# A minibinder against a Hyphomicrobiales SRPBCC family protein

## The starting interface

The starting design was a three-helix minibinder of 66 residues, modelled against a mostly helical surface of an SRPBCC family protein from Hyphomicrobiales. All structures and changes in binding came from computational prediction, and none was measured in the lab.

Target sequence, possibly one domain of the protein: MEQRETLVAISVPLDGAEQRWRRLYGTPEFIEWLDSALPLLRTTVIGGETEPYDQVDAIFHEYIIGERMQFDRRFKKLARKPDKFVWEFKTLDIRIFGWIPMRDVFICTFGDMKDEIETRRLYGRYIAQTIYVRNTLDLDEPKYVPCAEYDDVLSDA

Starting binder sequence: MPESPEERRARLERAKAAFIARFRDEARRRGGSPEEIEELATFIASSPPDGPTEEDAEEFADYVYR

Computed backbone of the complex, before any changes:
């Protein structure tokens, strides 16, 4: 059964003046996390005004409409040696792992609470699993952009 | 003679099994918990068999247990 290999497009509602500037996809396992786990999560940030679900909805909207992703605060390449060009979205409570197969396209693989990732030391695990997932997908070569700079992987509207 | 699709799949399944075996050994040596090791082994086992070689398992464990 090849359904595990099918990437699922992630979309958000757009206002009338907005346009889809970037594309966002998830693995089926990531989509299941988005649909089943994320809505149940609650912020652990003292004084936090938004729940993780709303934080993710907002950052996906910002990404899709082409807003500037503040490097190292909203969007980051996870450097490891050897560098395999795994990237993350960052919200107050959430980290979402994935990679960029081509400029302005992001494939999400895993998401989790920042606090859980830090407590259980899961960054390396999610990086390893993301690399593994990428290696199993039958994508056109090259499977990822081998560049570290924002402008190589994203353009702004 | 080109490898048949069935021969290719069998070869890839053997490579995946070798990856999993090597990963278990590397993770145990690095102090990974039995529960975490089995979660990751299950993740790999449920994945398509394409791609990684047995030697890739050491690098995989390096990322996990950094």
């Amino acid at each position: 059964m090849e359904q595990r290999e099918t990437l699922v497009a992630i979309s958000v509602p757009l206002d009338g003046a907005e346009q889809r500037w970037r594309r966002l996809y998830g693995t089926p396992e990531f989509i299941e996390w988005l649909d089943s786990a994320l809505p149940l999560l609650r912020t652990t940030v003292i004084g936090g005004e938004t729940e993780p679900y709303d934080q993710v909805d907002a950052i996906f909207h910002e990404y899709i409409i082409g807003e500037r992703m503040q490097f190292d605060r909203r969007f980051k390449k996870l450097a490891r040696k050897p560098d395999k060009f795994v990237w993350e979205f960052k919200t107050l409570d959430i980290r979402i792992f994935g990679w960029i197969p081509m400029r302005d396209v992001f494939i999400c693989t895993f998401g989790d609470m920042k606090d859980e990732i830090e407590t259980r030391r899961l960054y390396g695990r999610y990086i390893a699993q993301t690399i593994y997932v990428r290696n199993t997908l039958d994508l056109d070569e090259p499977k990822y952009v081998p560049c570290a700079e924002y402008d190589d992987v994203l353009s702004d509207a | 003679m080109p490898e048949s699709p069935e021969e290719r799949r069998a070869r890839l399944e053997r490579a995946k099994a070798a990856f999993i075996a090597r990963f278990r050994d590397e993770a145990r040596r690095r102090g990974g918990s039995p529960e975490e090791i089995e979660e990751l082994a299950t993740f790999i086992a449920s994945s398509p068999p394409d791609g990684p070689t047995e030697e890739d398992a050491e690098e995989f464990a390096d990322y996990v247990y950094r």

Binder residues F19, F43, I44, P52 and F60 gathered around target Y132, while binder L40 lay against target R125 and Q129. Binder E39 formed a salt bridge with target R125, and binder E59 formed another with target K84. Near the binder's C-terminus, Y63 and R66 reached the target loop carrying R80.

Each candidate was made from the best design so far, called the baseline, and compared with it. Edits always refer to binder positions.

## The binder's loop and third helix

The first candidate combined S47H and Y63T. Binder S47, in the loop after helix 2, only grazed target Y132. Binder Y63, in helix 3, lay against target R80, P82, K84, I127, A128 and I131 and hydrogen-bonded to the P82 backbone. The pair was predicted to be beneficial and was carried forward. H47 now rested on target E5, T63 kept only target I127 and A128, and binder F60 lost contact with target Q129. A broad footprint at position 63 was evidently dispensable, although neither edit could be credited alone.

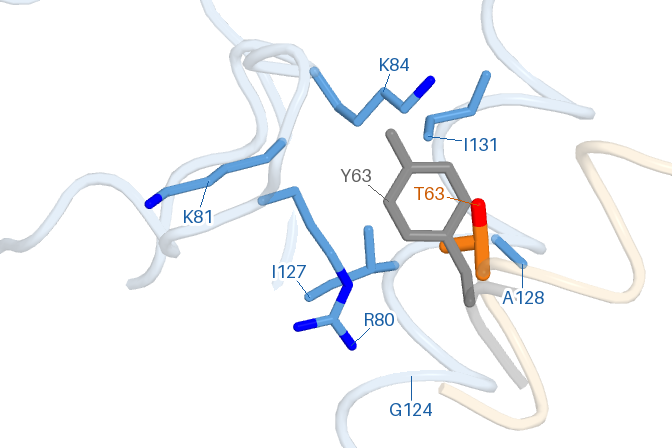
Y63T near target R80, K84, I127 and A128, with the old side chain in gray, the new one in orange and target residues in blue. Throughout, dashed lines are the polar contacts of just the one model drawn; a bond that most other predictions lack is treated as absent in the text.

D56Q removed a negative charge from a helix 3 position with no consistent target contact. The edit was predicted to be neutral, and the baseline stayed as it was. Q56 did not engage the target either. Elsewhere, binder E36 gained a salt bridge to target R125 and binder P52 left target Y132, changes that may have offset each other.

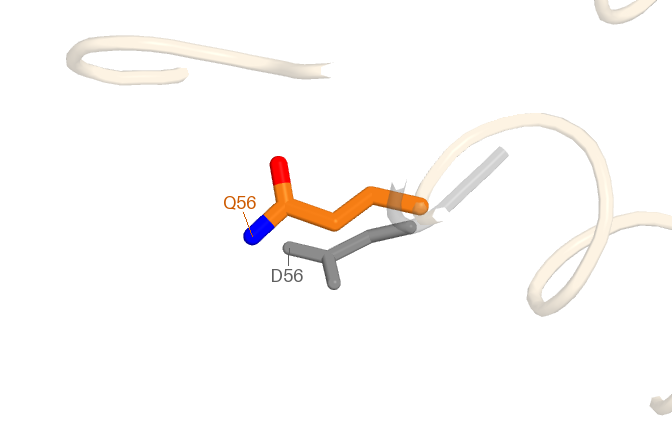
D56Q, with no target residue near enough to be drawn.

D50Q made the same substitution in the loop, where the aspartate had only brushed target R4, N135 and T136. Predicted binding was stronger, and this candidate became the baseline. Q50 packed against target Y132 and N135 and hydrogen-bonded to the latter, while binder P52 lost its contact with that tyrosine. The longer, uncharged side chain probably reached the target helix more easily, and its amide could both donate and accept hydrogen bonds.

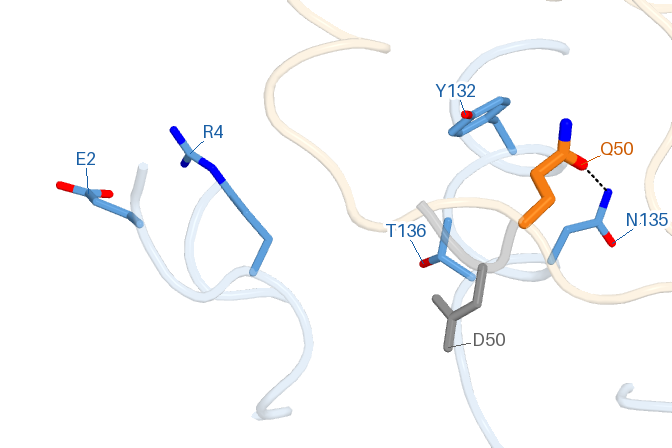
D50Q beside target R4, Y132, N135 and T136.

## Helices 2 and 3 along the target helix

The next candidate paired I44P with D56Q. Binder I44, in helix 2, had rested on target Y132, whereas binder D56 had no lasting partner. The combination was predicted to be severely damaging. No reliable bound arrangement emerged, so there were no new contacts to examine. Proline lacks the backbone hydrogen that a helix needs for its internal bonding, which made it a plausible cause, but this candidate did not separate the edits.

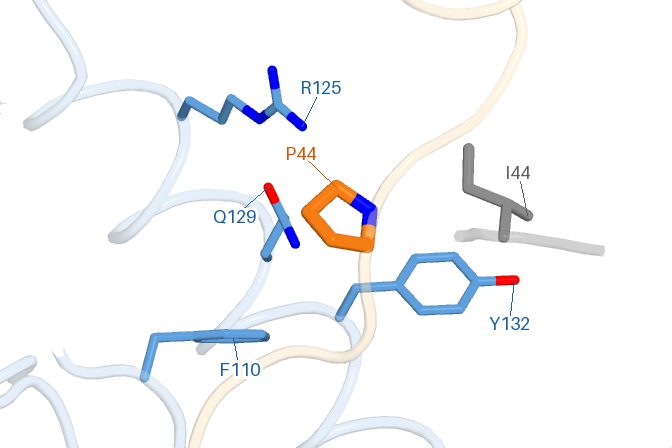
I44P overlaid on the baseline's pose, with target F110, R125, Q129 and Y132.

I44P was then combined with E58R, again replacing the isoleucine on target Y132 and this time reversing a helix 3 charge that had no regular target contact. The candidate was predicted to bind far worse and could not be placed with confidence. Suspicion fell on the shared proline, although a contribution from R58 remained possible.

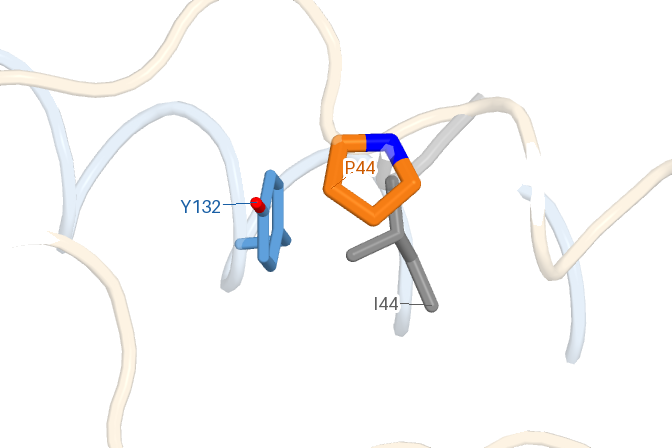
I44P next to target Y132.

D56Q was tried alone again, now on the baseline containing Q50, where binder D56 still had no steady hold on the target. This time it was predicted to be strongly deleterious. Q56 gained no partner, and the contacts did not explain the drop. An edit that looked neutral on one baseline had not stayed so on a nearly identical one.

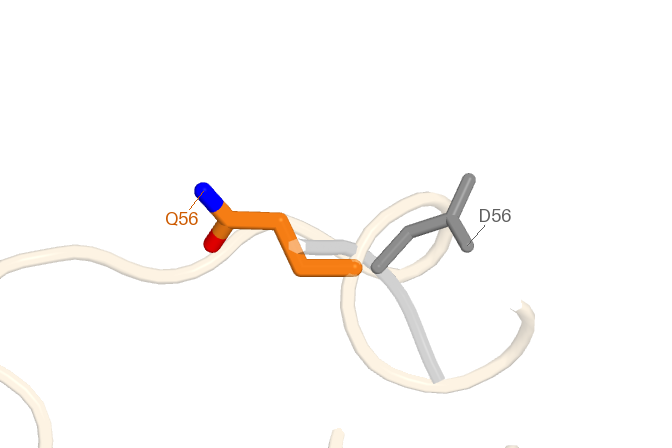
D56Q in helix 3, with no target residue within drawing distance.

A45V and T63Y came together. Binder A45, in helix 2, had made no persistent contact, and binder T63 had sat against target I127 and A128. The modelled interaction became much weaker, with no dependable pose. Valine's branching makes it less suited to a helix than alanine, and the restored tyrosine may no longer have fitted. Since the starting design had accommodated Y63, its bulk alone was not a sufficient explanation.

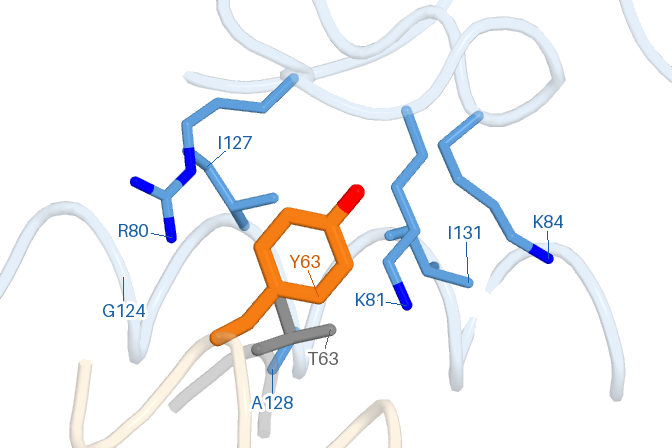
T63Y among target R80, K81, K84, I127, A128 and I131.

Another candidate joined A45F, at the same unengaged alanine, with V64Q, at a helix 3 valine that had leaned on target R125. It was predicted to bind much worse, and its position on the target was uncertain. The large ring might have disturbed the binder's own packing, or the polar glutamine might have lost the valine's nonpolar contact.

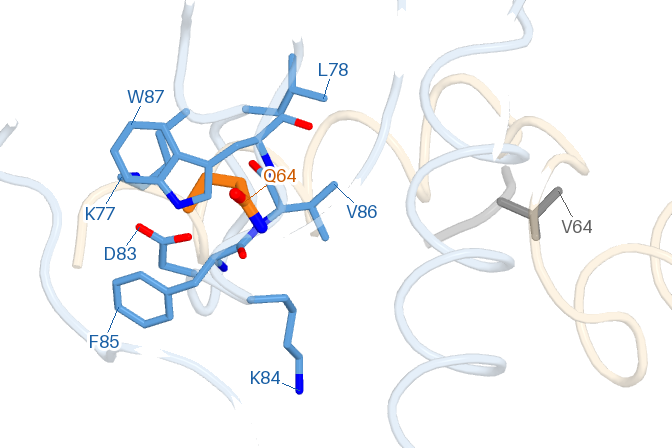
V64Q superimposed on the baseline's pose, with target K77, L78, D83, K84, F85, V86 and W87.

## The loop margin and the C-terminus

S46E was combined with the reversion Q50D. Binder S46, at the end of helix 2, had lightly touched target E29, and binder Q50 had held target Y132 and N135. Predicted binding was weaker. Neither new residue kept a stable contact, although binder E36 gained packing and a salt bridge with target R125, and binder H47 made a backbone hydrogen bond to target Y132. Losing the glutamine probably mattered, given its earlier benefit, and E46 may also have been repelled by target E29.

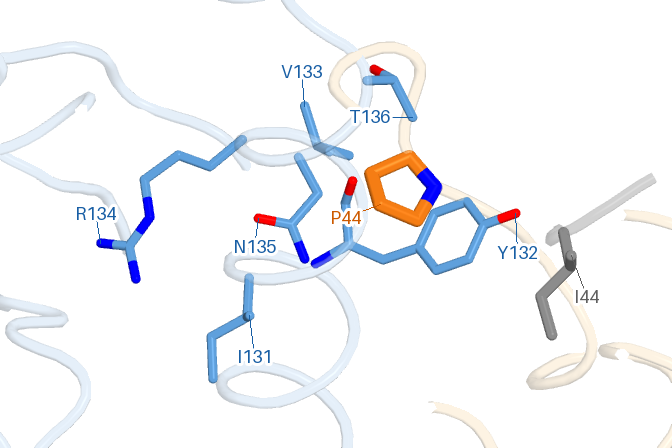
I44P laid onto the baseline's pose, with target I131, Y132, V133 and N135.



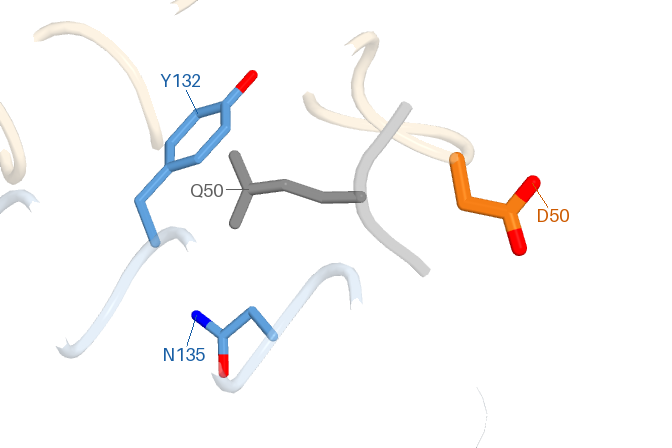
Q50D beside target Y132 and N135.

Just before that pair, I44P had been tested alone, replacing the isoleucine on target Y132. It was predicted to be highly damaging and gave no trustworthy pose. The proline was therefore sufficient for a large loss, probably by distorting helix 2 as well as removing a hydrophobic contact.

S46T added a methyl group to the serine that had skimmed target E29. The edit was predicted to be deleterious. T46 had no consistent target contact, although binder T63 gained a hydrogen bond to target K84. Both replacements for S46 had lost its faint contact, so a small serine may have suited this helix end, but the contacts offered little explanation.

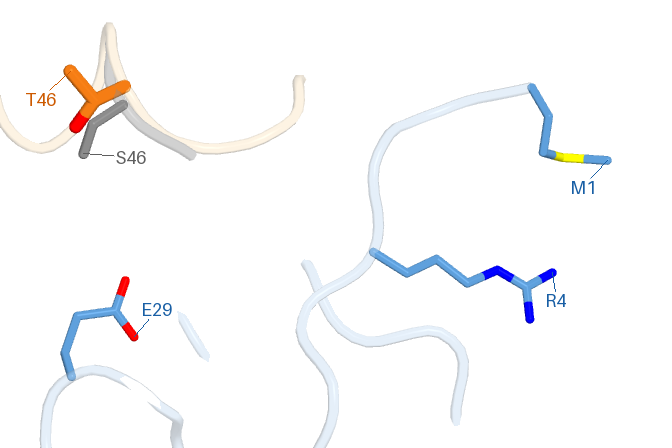
S46T near target M1, R4 and E29.

P52V and R66G were made together. Binder P52, in the loop, no longer had a steady contact, and the terminal binder R66 sat close to the like charge of target R80. The pair was predicted to be advantageous and entered the baseline. V52 packed against target Y132, G66 only grazed target R80, and binder T63 gained a backbone hydrogen bond to that arginine. Added hydrophobic packing and relief of charge repulsion were both plausible reasons, and their shares were unknown.

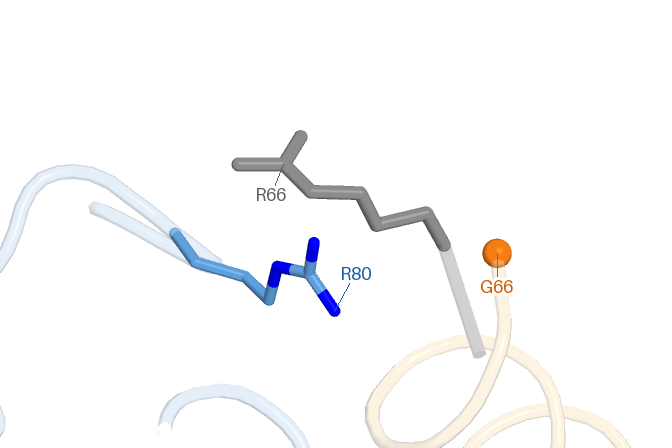
R66G beside target R80.

## The surface around target R125 and Y132

E36D and E39D shortened two helix 2 glutamates, both of which formed salt bridges with target R125 in this baseline. Predicted binding was far weaker. D36 had no stable contact, and D39 scarcely reached the arginine. Because the charges were preserved, the likely problem was reach, aspartate being one methylene shorter.

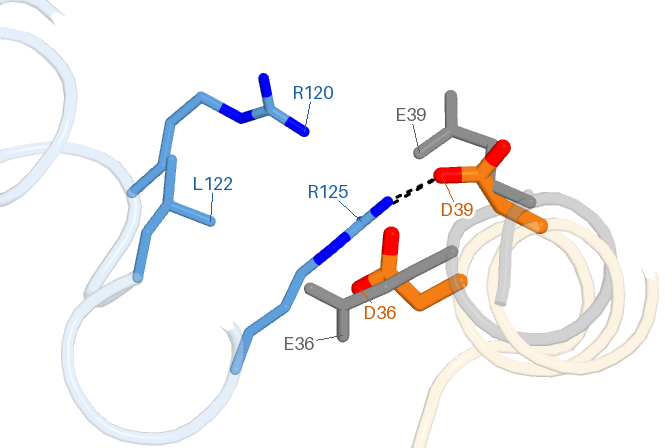
E36D and E39D with target R120, L122 and R125.

F43E was paired with T63S. Binder F43 had packed against target F110, Q129, Y132 and V133. Binder T63 had touched target K81, I127 and A128, alongside its backbone bond to target R80. The candidate was predicted to bind far worse and had no reliable pose. Placing a charge in a largely hydrophobic patch was probably costly, though the loss of threonine's methyl group could have contributed.

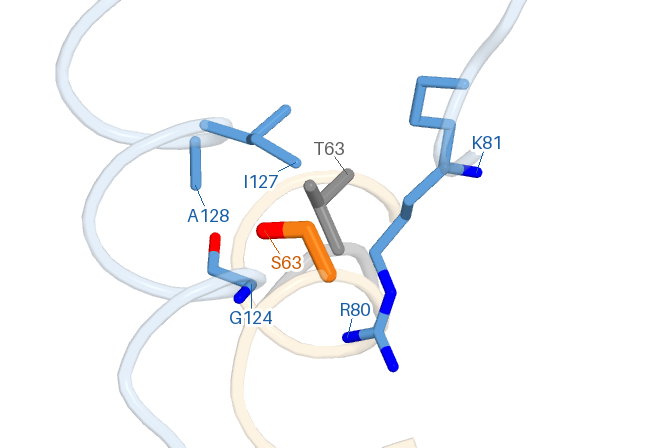
T63S overlaid on the baseline's pose, with target R80, K81, I127 and A128.

R8L and F19W both altered helix 1, where R8 had no regular target partner and F19 lay on target Y132. The modelled interaction became weaker. L8 remained unengaged and W19 still met the tyrosine, so the contacts showed no clear cause. The larger ring may have fitted less well, or losing the arginine may have affected the binder itself.

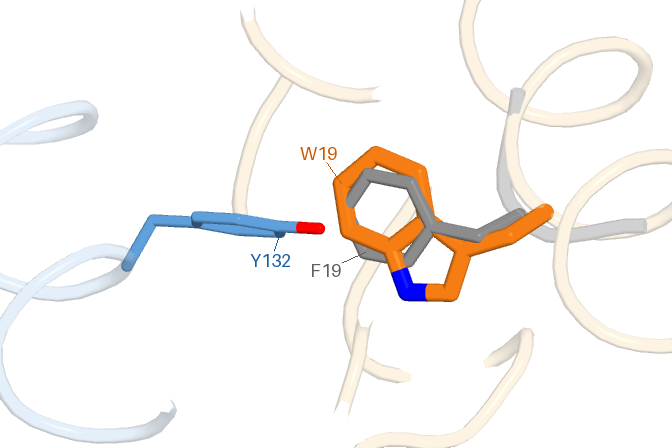
F19W against target Y132.

F60L replaced a helix 3 ring that had spanned target A128, Q129 and Y132. It was predicted to be severely deleterious, and the binder could not be confidently positioned. Leucine is also hydrophobic, which suggested that the site needed phenylalanine's size or flat shape.

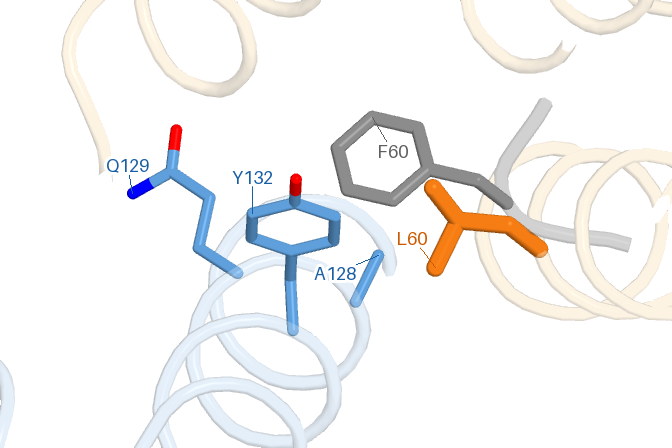
F60L with target A128, Q129 and Y132.

F43S removed the helix 2 ring from target F110, Q129, Y132 and V133. Predicted binding was much weaker. S43 made only a hydrogen bond to target Q129, which apparently could not replace the broad packing of the aromatic side chain.

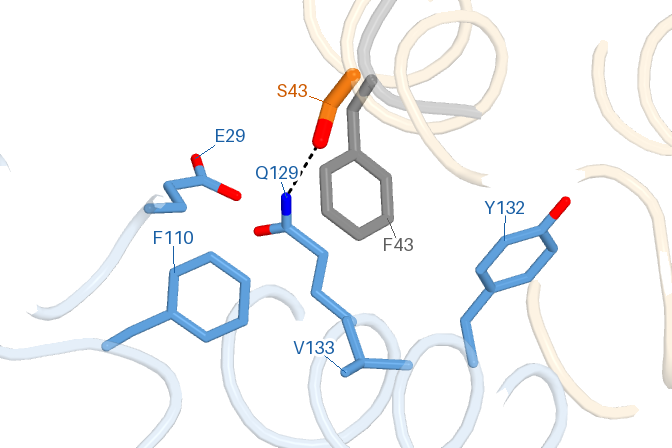
F43S among target E29, F110, Q129, Y132 and V133.

F19D put an acid in place of the helix 1 ring resting on target Y132. The edit was predicted to be highly damaging. D19 hardly touched the tyrosine, and the binder shifted on the target. Together with the tryptophan candidate, this suggested a preference for a nonpolar ring of about phenylalanine's size.

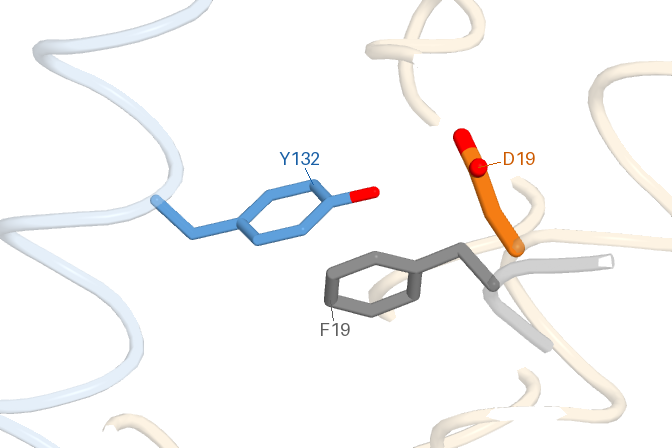
F19D next to target Y132.

V64I slightly enlarged the helix 3 valine that lay against target R125. The modelled interaction became far weaker. I64 kept that contact and added target A128, while binder R8 gained a salt bridge to target E2. These gains did not explain the loss, though the extra bulk may have altered how helix 3 sat.

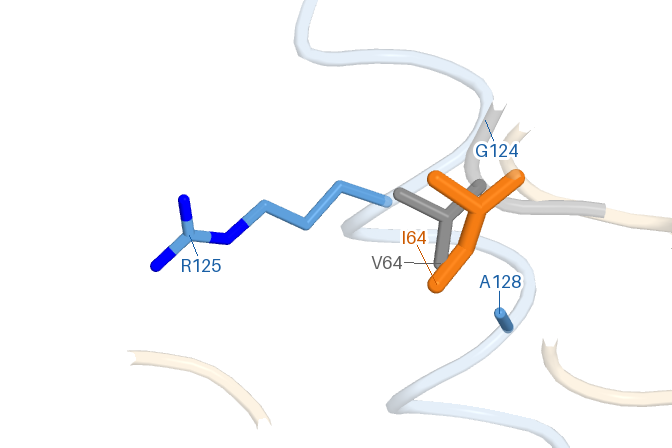
V64I with target G124, R125 and A128.

## The interface as a whole

The best design was the candidate that added P52V and R66G to the earlier S47H, Y63T and D50Q. It was predicted to bind far better than the starting design, and its interface was modelled with confidence.

Final binder sequence: MPESPEERRARLERAKAAFIARFRDEARRRGGSPEEIEELATFIASHPPQGVTEEDAEEFADTVYG

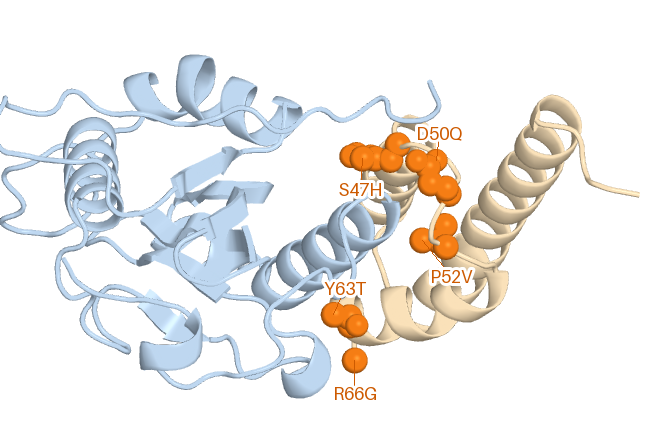
The whole final complex, with the target in pale blue, the binder in pale orange and side chains that differ from the start as orange spheres.

The predictions favored a hydrophobic cluster around target Y132, built from phenylalanines at binder positions 19, 43 and 60, with isoleucine at 44 and valine at 52. At target R125 they favored long acidic side chains at binder positions 36 and 39, supported by binder L40 and V64. Near target R80, the preferred design had a compact binder T63 and no arginine at position 66, though both changes arrived with other edits. Glutamine was favored over aspartate at binder position 50, even though it was not among the steady contacts of the final model.

The predictions disfavored proline at binder position 44, smaller or polar replacements for the phenylalanines, shortening both glutamates, and even modest enlargement of S46 or V64. Binder D56 was also best left alone, despite having no steady contact with the target.